# Side-chain swaps in a nanobody against a Streptomyces DUF7683 protein

The target is a DUF7683 domain-containing protein from Streptomyces.

Target sequence: MRFAISRFPKDEDFLESSIDVTSVGADAFSDLVGIPPTELIGDVPLTREHAERILQLTGITLDLEKYDYFLDPTAD

Starting nanobody, numbered sequentially along the chain: EVQLVESGGGLVKPGGSLRLSCAASGFTISSRANAWFRQAPGKEREFVSAIWLSGYTLYADSVKGRFTISRDNAKNSLYLQMNSLRAEDTAVYYCAAGPLPFKPYRNSSVEVWGQGTLVTVSS

Folding the sequences together gives this model.
């Protein structure tokens, strides 16, 4: 299972960028979003509630004024 | 052939409860993100709640703690339980299905709309 953080400009429907965050691990993301690791399928929106922890885990600063962000689990 | 059909709207007194239902046909509801939007007279359609494939839920601040979104995959249906209703909740409520990733708060992300069901909160 791989993980990426994808961002989309709020005014656009296209993917602007995607950052591989697989090294963080499923358990940390599971705790963050409140979804069991075996059920982390499909995208999960990242909100202001997640921003501090995402920064700690990944080094990514969420600019929620300009972008929508998603945690994207994918198969290998 | 792809449809969403809402039901359960009606007239209710302030403080009351209603449960909205949305039946999907022509697709499996759990294969998409699902959401409720509403539109009050003279206002833009606004986000109410969404549920993603993983079961992750999100609510607009104005309804948080009062409304609960849920999905029943066996019945291919989406629900919105609305408690502690207020006059400002009066609106046409729309069931929606969107692609993945689903951007909450945006009408343009929706692929399938229901026809809407009217909820009126009045004494």
């Amino acid at each position: 299972m791989r993980f990426a953080i994808s961002r989309f400009p709020k005014d656009e429907d296209f993917l602007e960028s995607s950052i591989d965050v697989t090294s963080v691990g499923a358990d940390a993301f599971s705790d963050l979003v409140g979804i069991p690791p075996t059920e982390l399928i499909g995208d999960v929106p990242l909100t202001r509630e997640h921003a501090e922890r995402i920064l700690q885990l990944t080094g990514i600063t969420l600019d929620l004024e300009k972008y929508d962000y998603f945690l994207d689990p994918t198969a290998d | 052939e792809v449809q969403l059909v809402e039901s359960g709207g009606g007239l209710v007194k302030p403080g009351g409860s209603l449960r909205l239902s949305c039946a999907a046909s022509g697709f499996t509801i759990s294969s998409r993100a699902n959401a409720w939007f509403r539109q009050a007279p003279g206002k833009e359609r606004e986000f109410v709640s969404a549920i993603w494939l993983s079961g992750y839920t999100l609510y607009a601040d104005s309804v948080k703690g009062r409304f609960t979104i849920s999905r029943d995959n066996a019945k291919n249906s989406l629900y919105l339980q609305m408690n502690s209703l207020r006059a400002e909740d009066t609106a046409v409520y729309y069931c929606a299905a969107g692609p993945l990733p689903f951007k909450p708060y945006r009408n343009s992300s929706v692929e399938v709309w229901g026809q809407g069901t009217l909820v009126t909160v009045s004494s």

All structures and binding effects described here are computational predictions, with no experimental measurements behind them.

## 1. L100S

In the predictions, L100S appears beneficial to binding. Leu100, in the binder's CDR3, rests against target Asp43, whereas serine forms a hydrogen bond with it. A hydroxyl is probably a better neighbour for this carboxylate than a hydrocarbon is. The mutant becomes the running best.

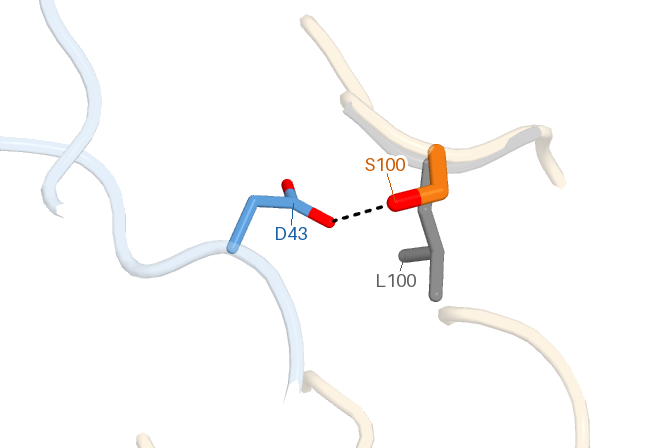
L100S beside target Asp43, with the old side chain in gray, the new one in orange and the target in blue. Throughout, dashed lines are the polar contacts of just the one model drawn; the text counts only contacts that most of the models share.

## 2. K103R

Carrying K103R, the binder is predicted to be greatly improved over the running best. Both side chains at this CDR3 position touch target Phe8 and Phe70, hydrogen-bond to the backbone of Pro9 and Glu12, and form a salt bridge with Asp68. Arginine's flat guanidinium may fit this mixture of rings and oxygens better. Nearby, binder Arg106 gains contact with target Glu12, and binder Ser108 a hydrogen bond to target Asp13. The swap is kept.

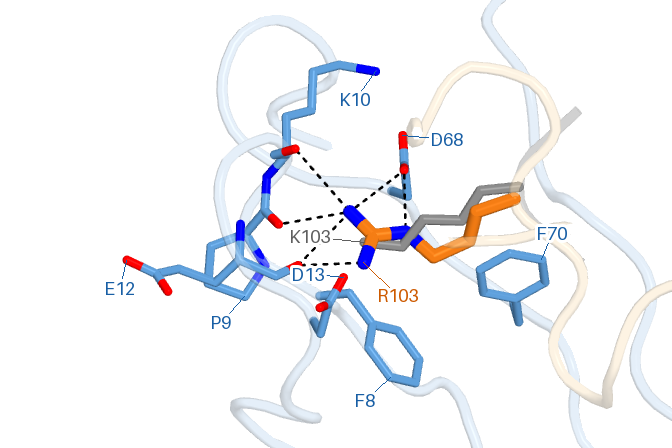
K103R among target Phe8, Pro9, Glu12, Asp68 and Phe70.

## 3. W52I

Relative to the running best, W52I is expected to make the nanobody a poorer binder. Trp52, in CDR2, lies against target Asp43 and Pro45 and hydrogen-bonds to the aspartate. Isoleucine touches only target Val44, and the backbone of binder Phe102 also loses its bond to Asp43. New contacts from binder Tyr56 and Leu58 apparently fail to compensate, and tryptophan stays.

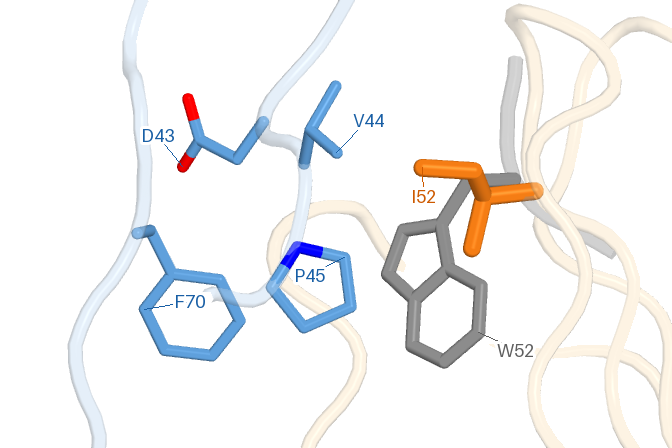
W52I with target Asp43, Val44, Pro45 and Phe70.

## 4. W52N

As modelled, W52N appears highly detrimental to binding. Asparagine bonds to the backbone of target Asp43 but gives up the indole's packing. Binder Ser100 shifts its bond to that backbone too, and binder Phe102 loses its bond to Asp43. Although binder Ser54 gains backbone partners on the target, such bonds seem a poor substitute for the large ring. The swap is dropped.

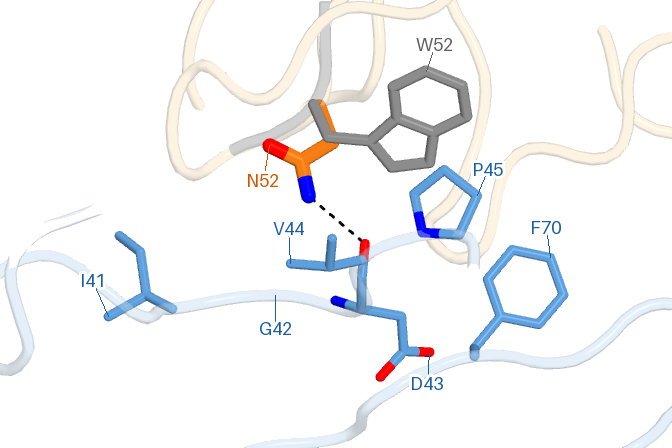
W52N near target Ile41 through Pro45.

## 5. P101R

With P101R, the binder is essentially unchanged in predicted binding. Arginine preserves this CDR3 position's contacts with target Phe8, Asp43 and Phe70 and adds salt bridges to Asp43 and Asp72. However, binder Trp52 and Phe102 lose their hold on Asp43, so gains and losses may cancel. The running best keeps proline.

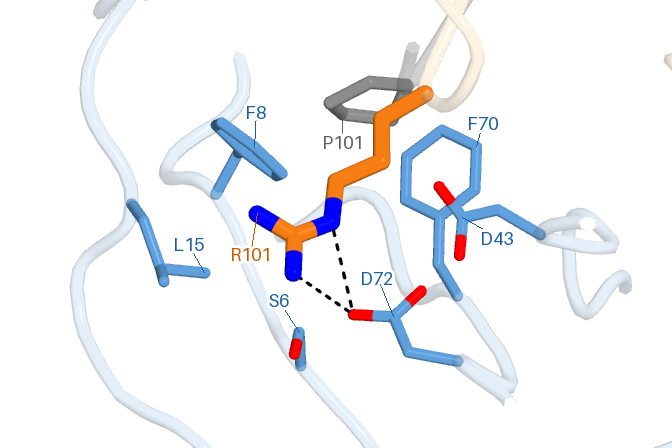
P101R with target Phe8, Asp43, Phe70 and Asp72.

## 6. W52F

W52F is predicted to give a poorer binder than the running best. Phenylalanine still meets target Pro45, but it lacks the indole NH and loses Asp43, as does the backbone of binder Phe102. Tryptophan is retained; its advantage over all three replacements plausibly comes from combining a broad ring with a hydrogen-bond donor.

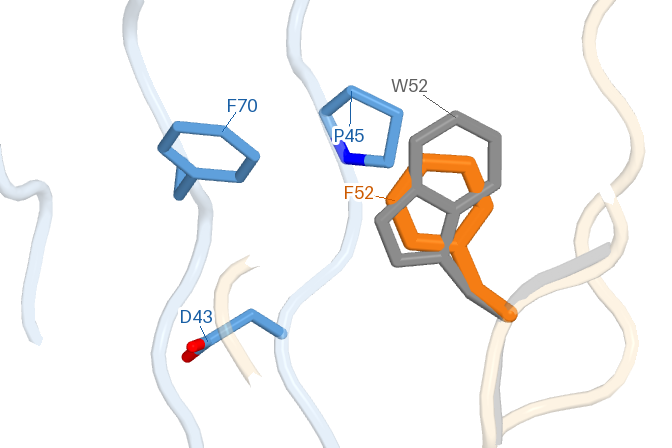
W52F beside target Asp43, Pro45 and Phe70.

## 7. N107P

N107P appears beneficial to computed binding. Neither residue at this CDR3 position makes lasting contact with the target, and hydrogen bonds from binder Ser100 to target Asp43 and from binder Ser108 to target Asp13 disappear. The contacts therefore do not explain the gain, though proline may restrict the loop to a useful shape. This mutant becomes the running best.

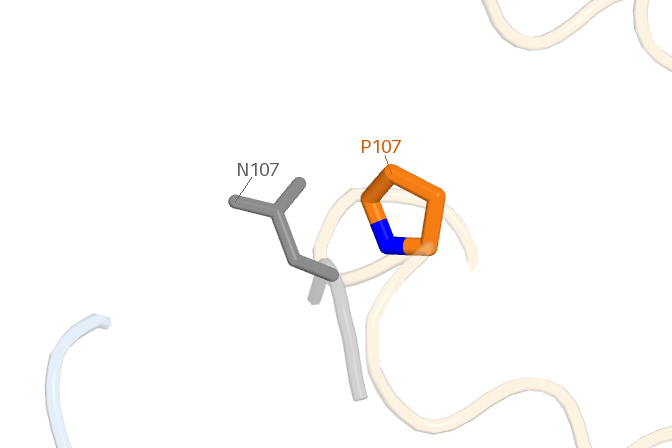
N107P, with no target residue close enough to be drawn.

## 8. N34M

Carrying N34M, the binder is expected to bind about as well as the running best. This CDR1 position has no persistent target contact with either side chain, which fits the neutral result. Asparagine stays.

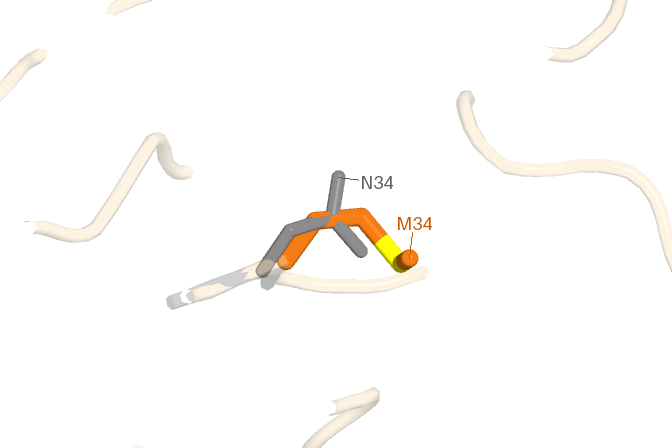
N34M, with no target residue near enough to show.

## 9. P101R in the Pro107 background

Relative to the running best, which now includes Pro107, P101R makes a poorer predicted binder. Arginine again forms salt bridges with target Asp43 and Asp72, while binder Trp52 and Phe102 again let go of Asp43. Binder Ser100 and Arg106 gain hydrogen bonds, so the contacts do not clearly explain why a previously neutral swap now costs something. It is not kept.

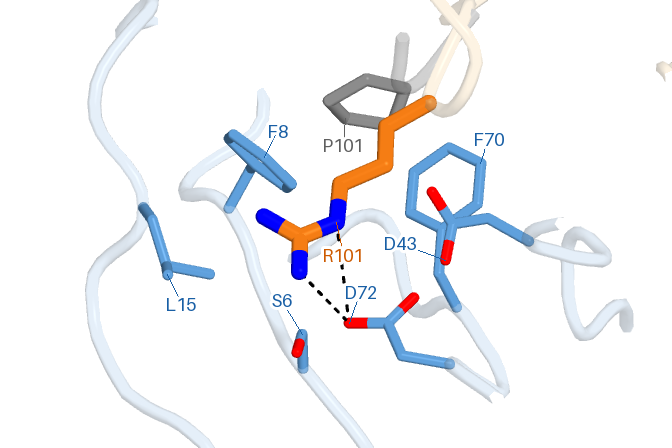
P101R amid target Phe8, Asp43, Phe70 and Asp72.

## 10. R103W

R103W appears strongly detrimental to predicted binding. Tryptophan still lies against target Phe8 and Phe70 and also touches Asp13. It loses the salt bridge to target Asp68 and the bonds to the backbone of Pro9, Lys10 and Glu12. Despite its aromatic lining, this site seems to need a cationic hydrogen-bond donor, and arginine remains.

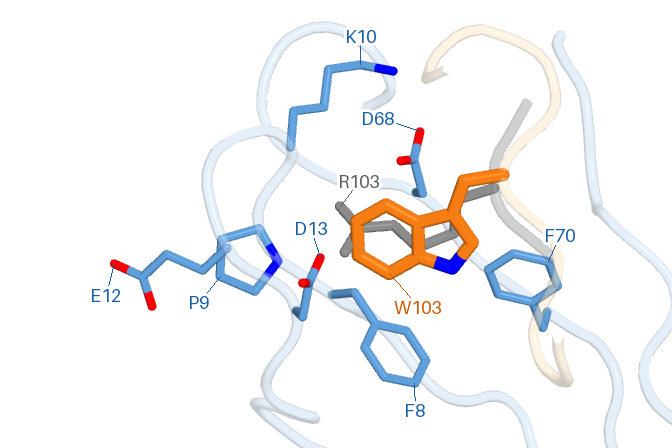
R103W with target Phe8, Pro9, Lys10, Glu12, Asp13, Asp68 and Phe70.

## 11. R106L

With R106L, the binder is impaired in modelled binding. Arg106, in CDR3, engages an acidic target loop, bonding to the Lys10 backbone, touching Asp11 and Glu12, and pairing with Asp13. Leucine has no stable contact there, presumably because its side chain offers neither charge nor donors. The swap is set aside.

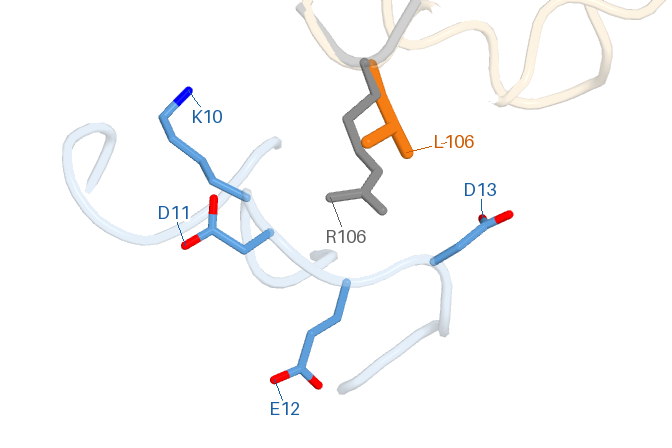
R106L beside target Lys10, Asp11, Glu12 and Asp13.

## 12. S54W

Against the running best, S54W is computed to make a far poorer binder. Ser54, in CDR2, only grazes target Ile35, Glu39, Ile41 and Val44. Tryptophan presses against target Ile35 and the stretch from Ile41 to Val44, bonding to the Asp43 backbone. Meanwhile, binder Trp52 loses its packing against Asp43, and binder Tyr56 parts from target Val33 and His50. The added bulk seems to displace more valuable neighbours, and serine stays.

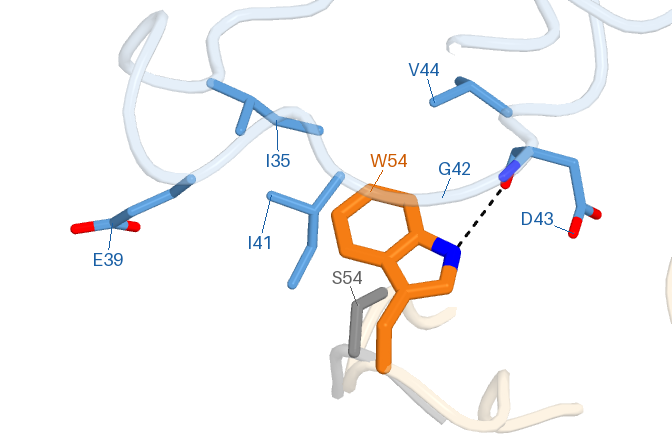
S54W near target Ile35, Glu39 and Ile41 through Val44, with the old binder laid onto the new pose.

## 13. Y56A

In the model, Y56A appears severely detrimental to binding. Tyr56, in CDR2, covers target Val33, Ile35, Val44, Pro45 and His50 and hydrogen-bonds to the histidine. Alanine reaches only Pro45, and binder Trp52 and Phe102 lose their bonds to target Asp43. The tyrosine, which is retained, probably both buries this largely hydrophobic patch and steadies the adjoining contacts.

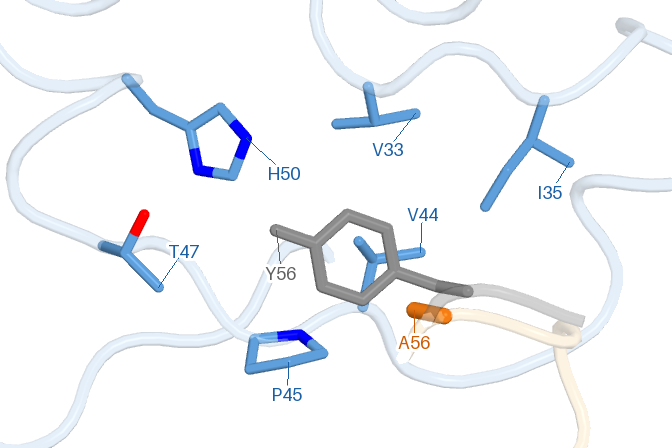
Y56A with target Val33, Ile35, Val44, Pro45 and His50.

## 14. L58K

Carrying L58K, the binder is predicted to be greatly impaired. Either residue at this CDR2 position merely brushes target Thr47, so direct contacts explain little. Binder Trp52 loses its packing against target Asp43, and binder Tyr56 against target Val33, suggesting that leucine supports these rings in a way lysine cannot. Leucine stays.

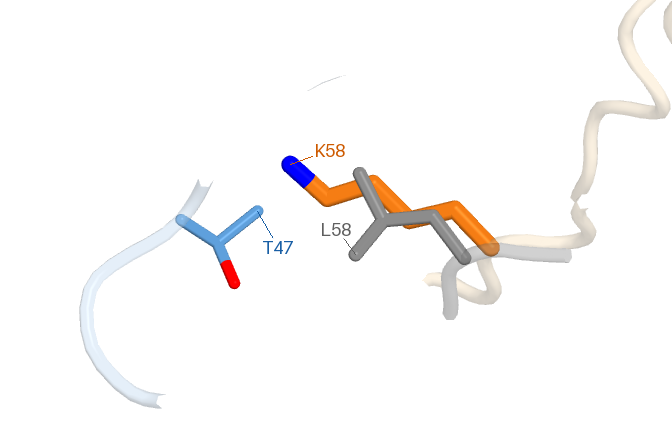
L58K beside target Thr47.

## 15. S54I

Relative to the running best, S54I is expected to yield a much poorer binder. Isoleucine settles against target Ile35, Ile41, Gly42 and Val44, but binder Trp52 loses target Asp43 and binder Tyr56 loses target Val33. As with tryptophan here, local packing seems to come at the neighbours' expense. The swap is dropped.

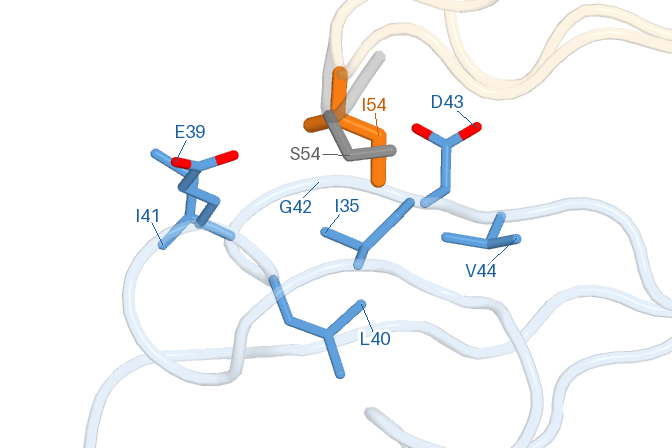
S54I among target Ile35 and Glu39 through Val44.

## 16. S54N

S54N appears detrimental to predicted binding. Asparagine touches target Ile35 and bonds to the backbone of Ile41, Gly42 and Asp43, with nothing lost elsewhere. These contacts do not account for the decline, although fitting a larger side chain into a tight space may carry a cost. Serine remains.

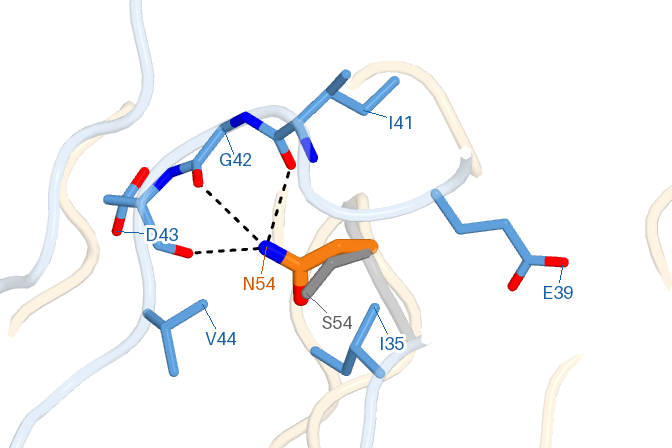
S54N with target Ile35, Ile41, Gly42 and Asp43.

## 17. S54R

With S54R, computed binding is greatly impaired in relation to the running best. The mutant cannot be placed reliably on the target, so its contacts cannot be interpreted. Crowding would be consistent with the other swaps at binder position 54, but remains an inference. The swap is not carried forward.

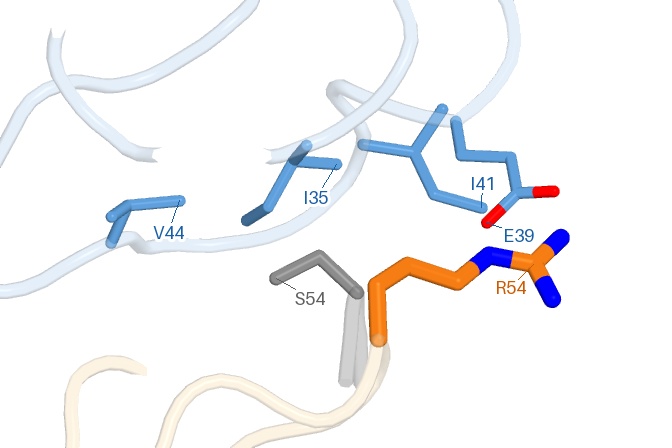
S54R with target Ile35, Glu39, Ile41 and Val44.

## What the target wants from a binder

The best design of the series carries L100S+K103R+N107P. It is predicted to bind far better than the starting nanobody, through a confidently modelled interface.

Final sequence: EVQLVESGGGLVKPGGSLRLSCAASGFTISSRANAWFRQAPGKEREFVSAIWLSGYTLYADSVKGRFTISRDNAKNSLYLQMNSLRAEDTAVYYCAAGPSPFRPYRPSSVEVWGQGTLVTVSS

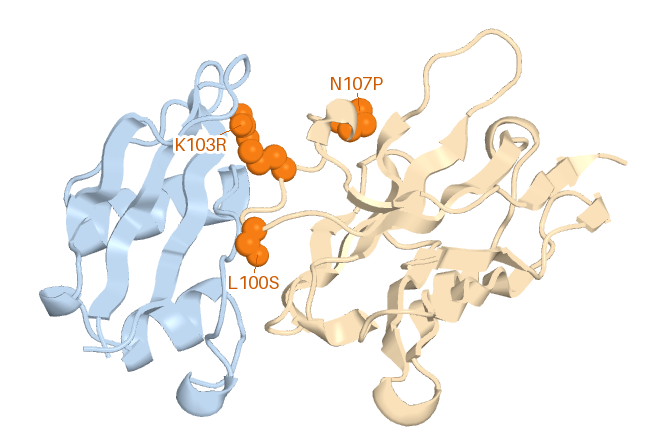
The whole final complex, with the target pale blue, the binder pale orange and the side chains changed by L100S+K103R+N107P as orange spheres.

In CDR2, the predictions favor aromatic side chains that also form hydrogen bonds: Trp52 against target Asp43 and Pro45, and Tyr56 across the hydrophobic patch beside target His50. In CDR3, they favor Arg103, which joins target Phe8, Phe70, Asp68 and the nearby backbone, and Arg106 at the acidic loop around target Asp13. Binder Pro101 adds packing, the Phe102 backbone bonds to target Asp43, and framework Lys64 pairs with target Glu49, though the last two positions are untested.

Around these anchors, the predictions prefer serine to leucine at binder position 100, proline to asparagine at 107, leucine to lysine at 58, and serine to every larger residue tried at 54. They disfavor shrinking the aromatic anchors, making the arginine positions hydrophobic, and adding contacts that loosen the hold of Trp52 or Tyr56 on the target.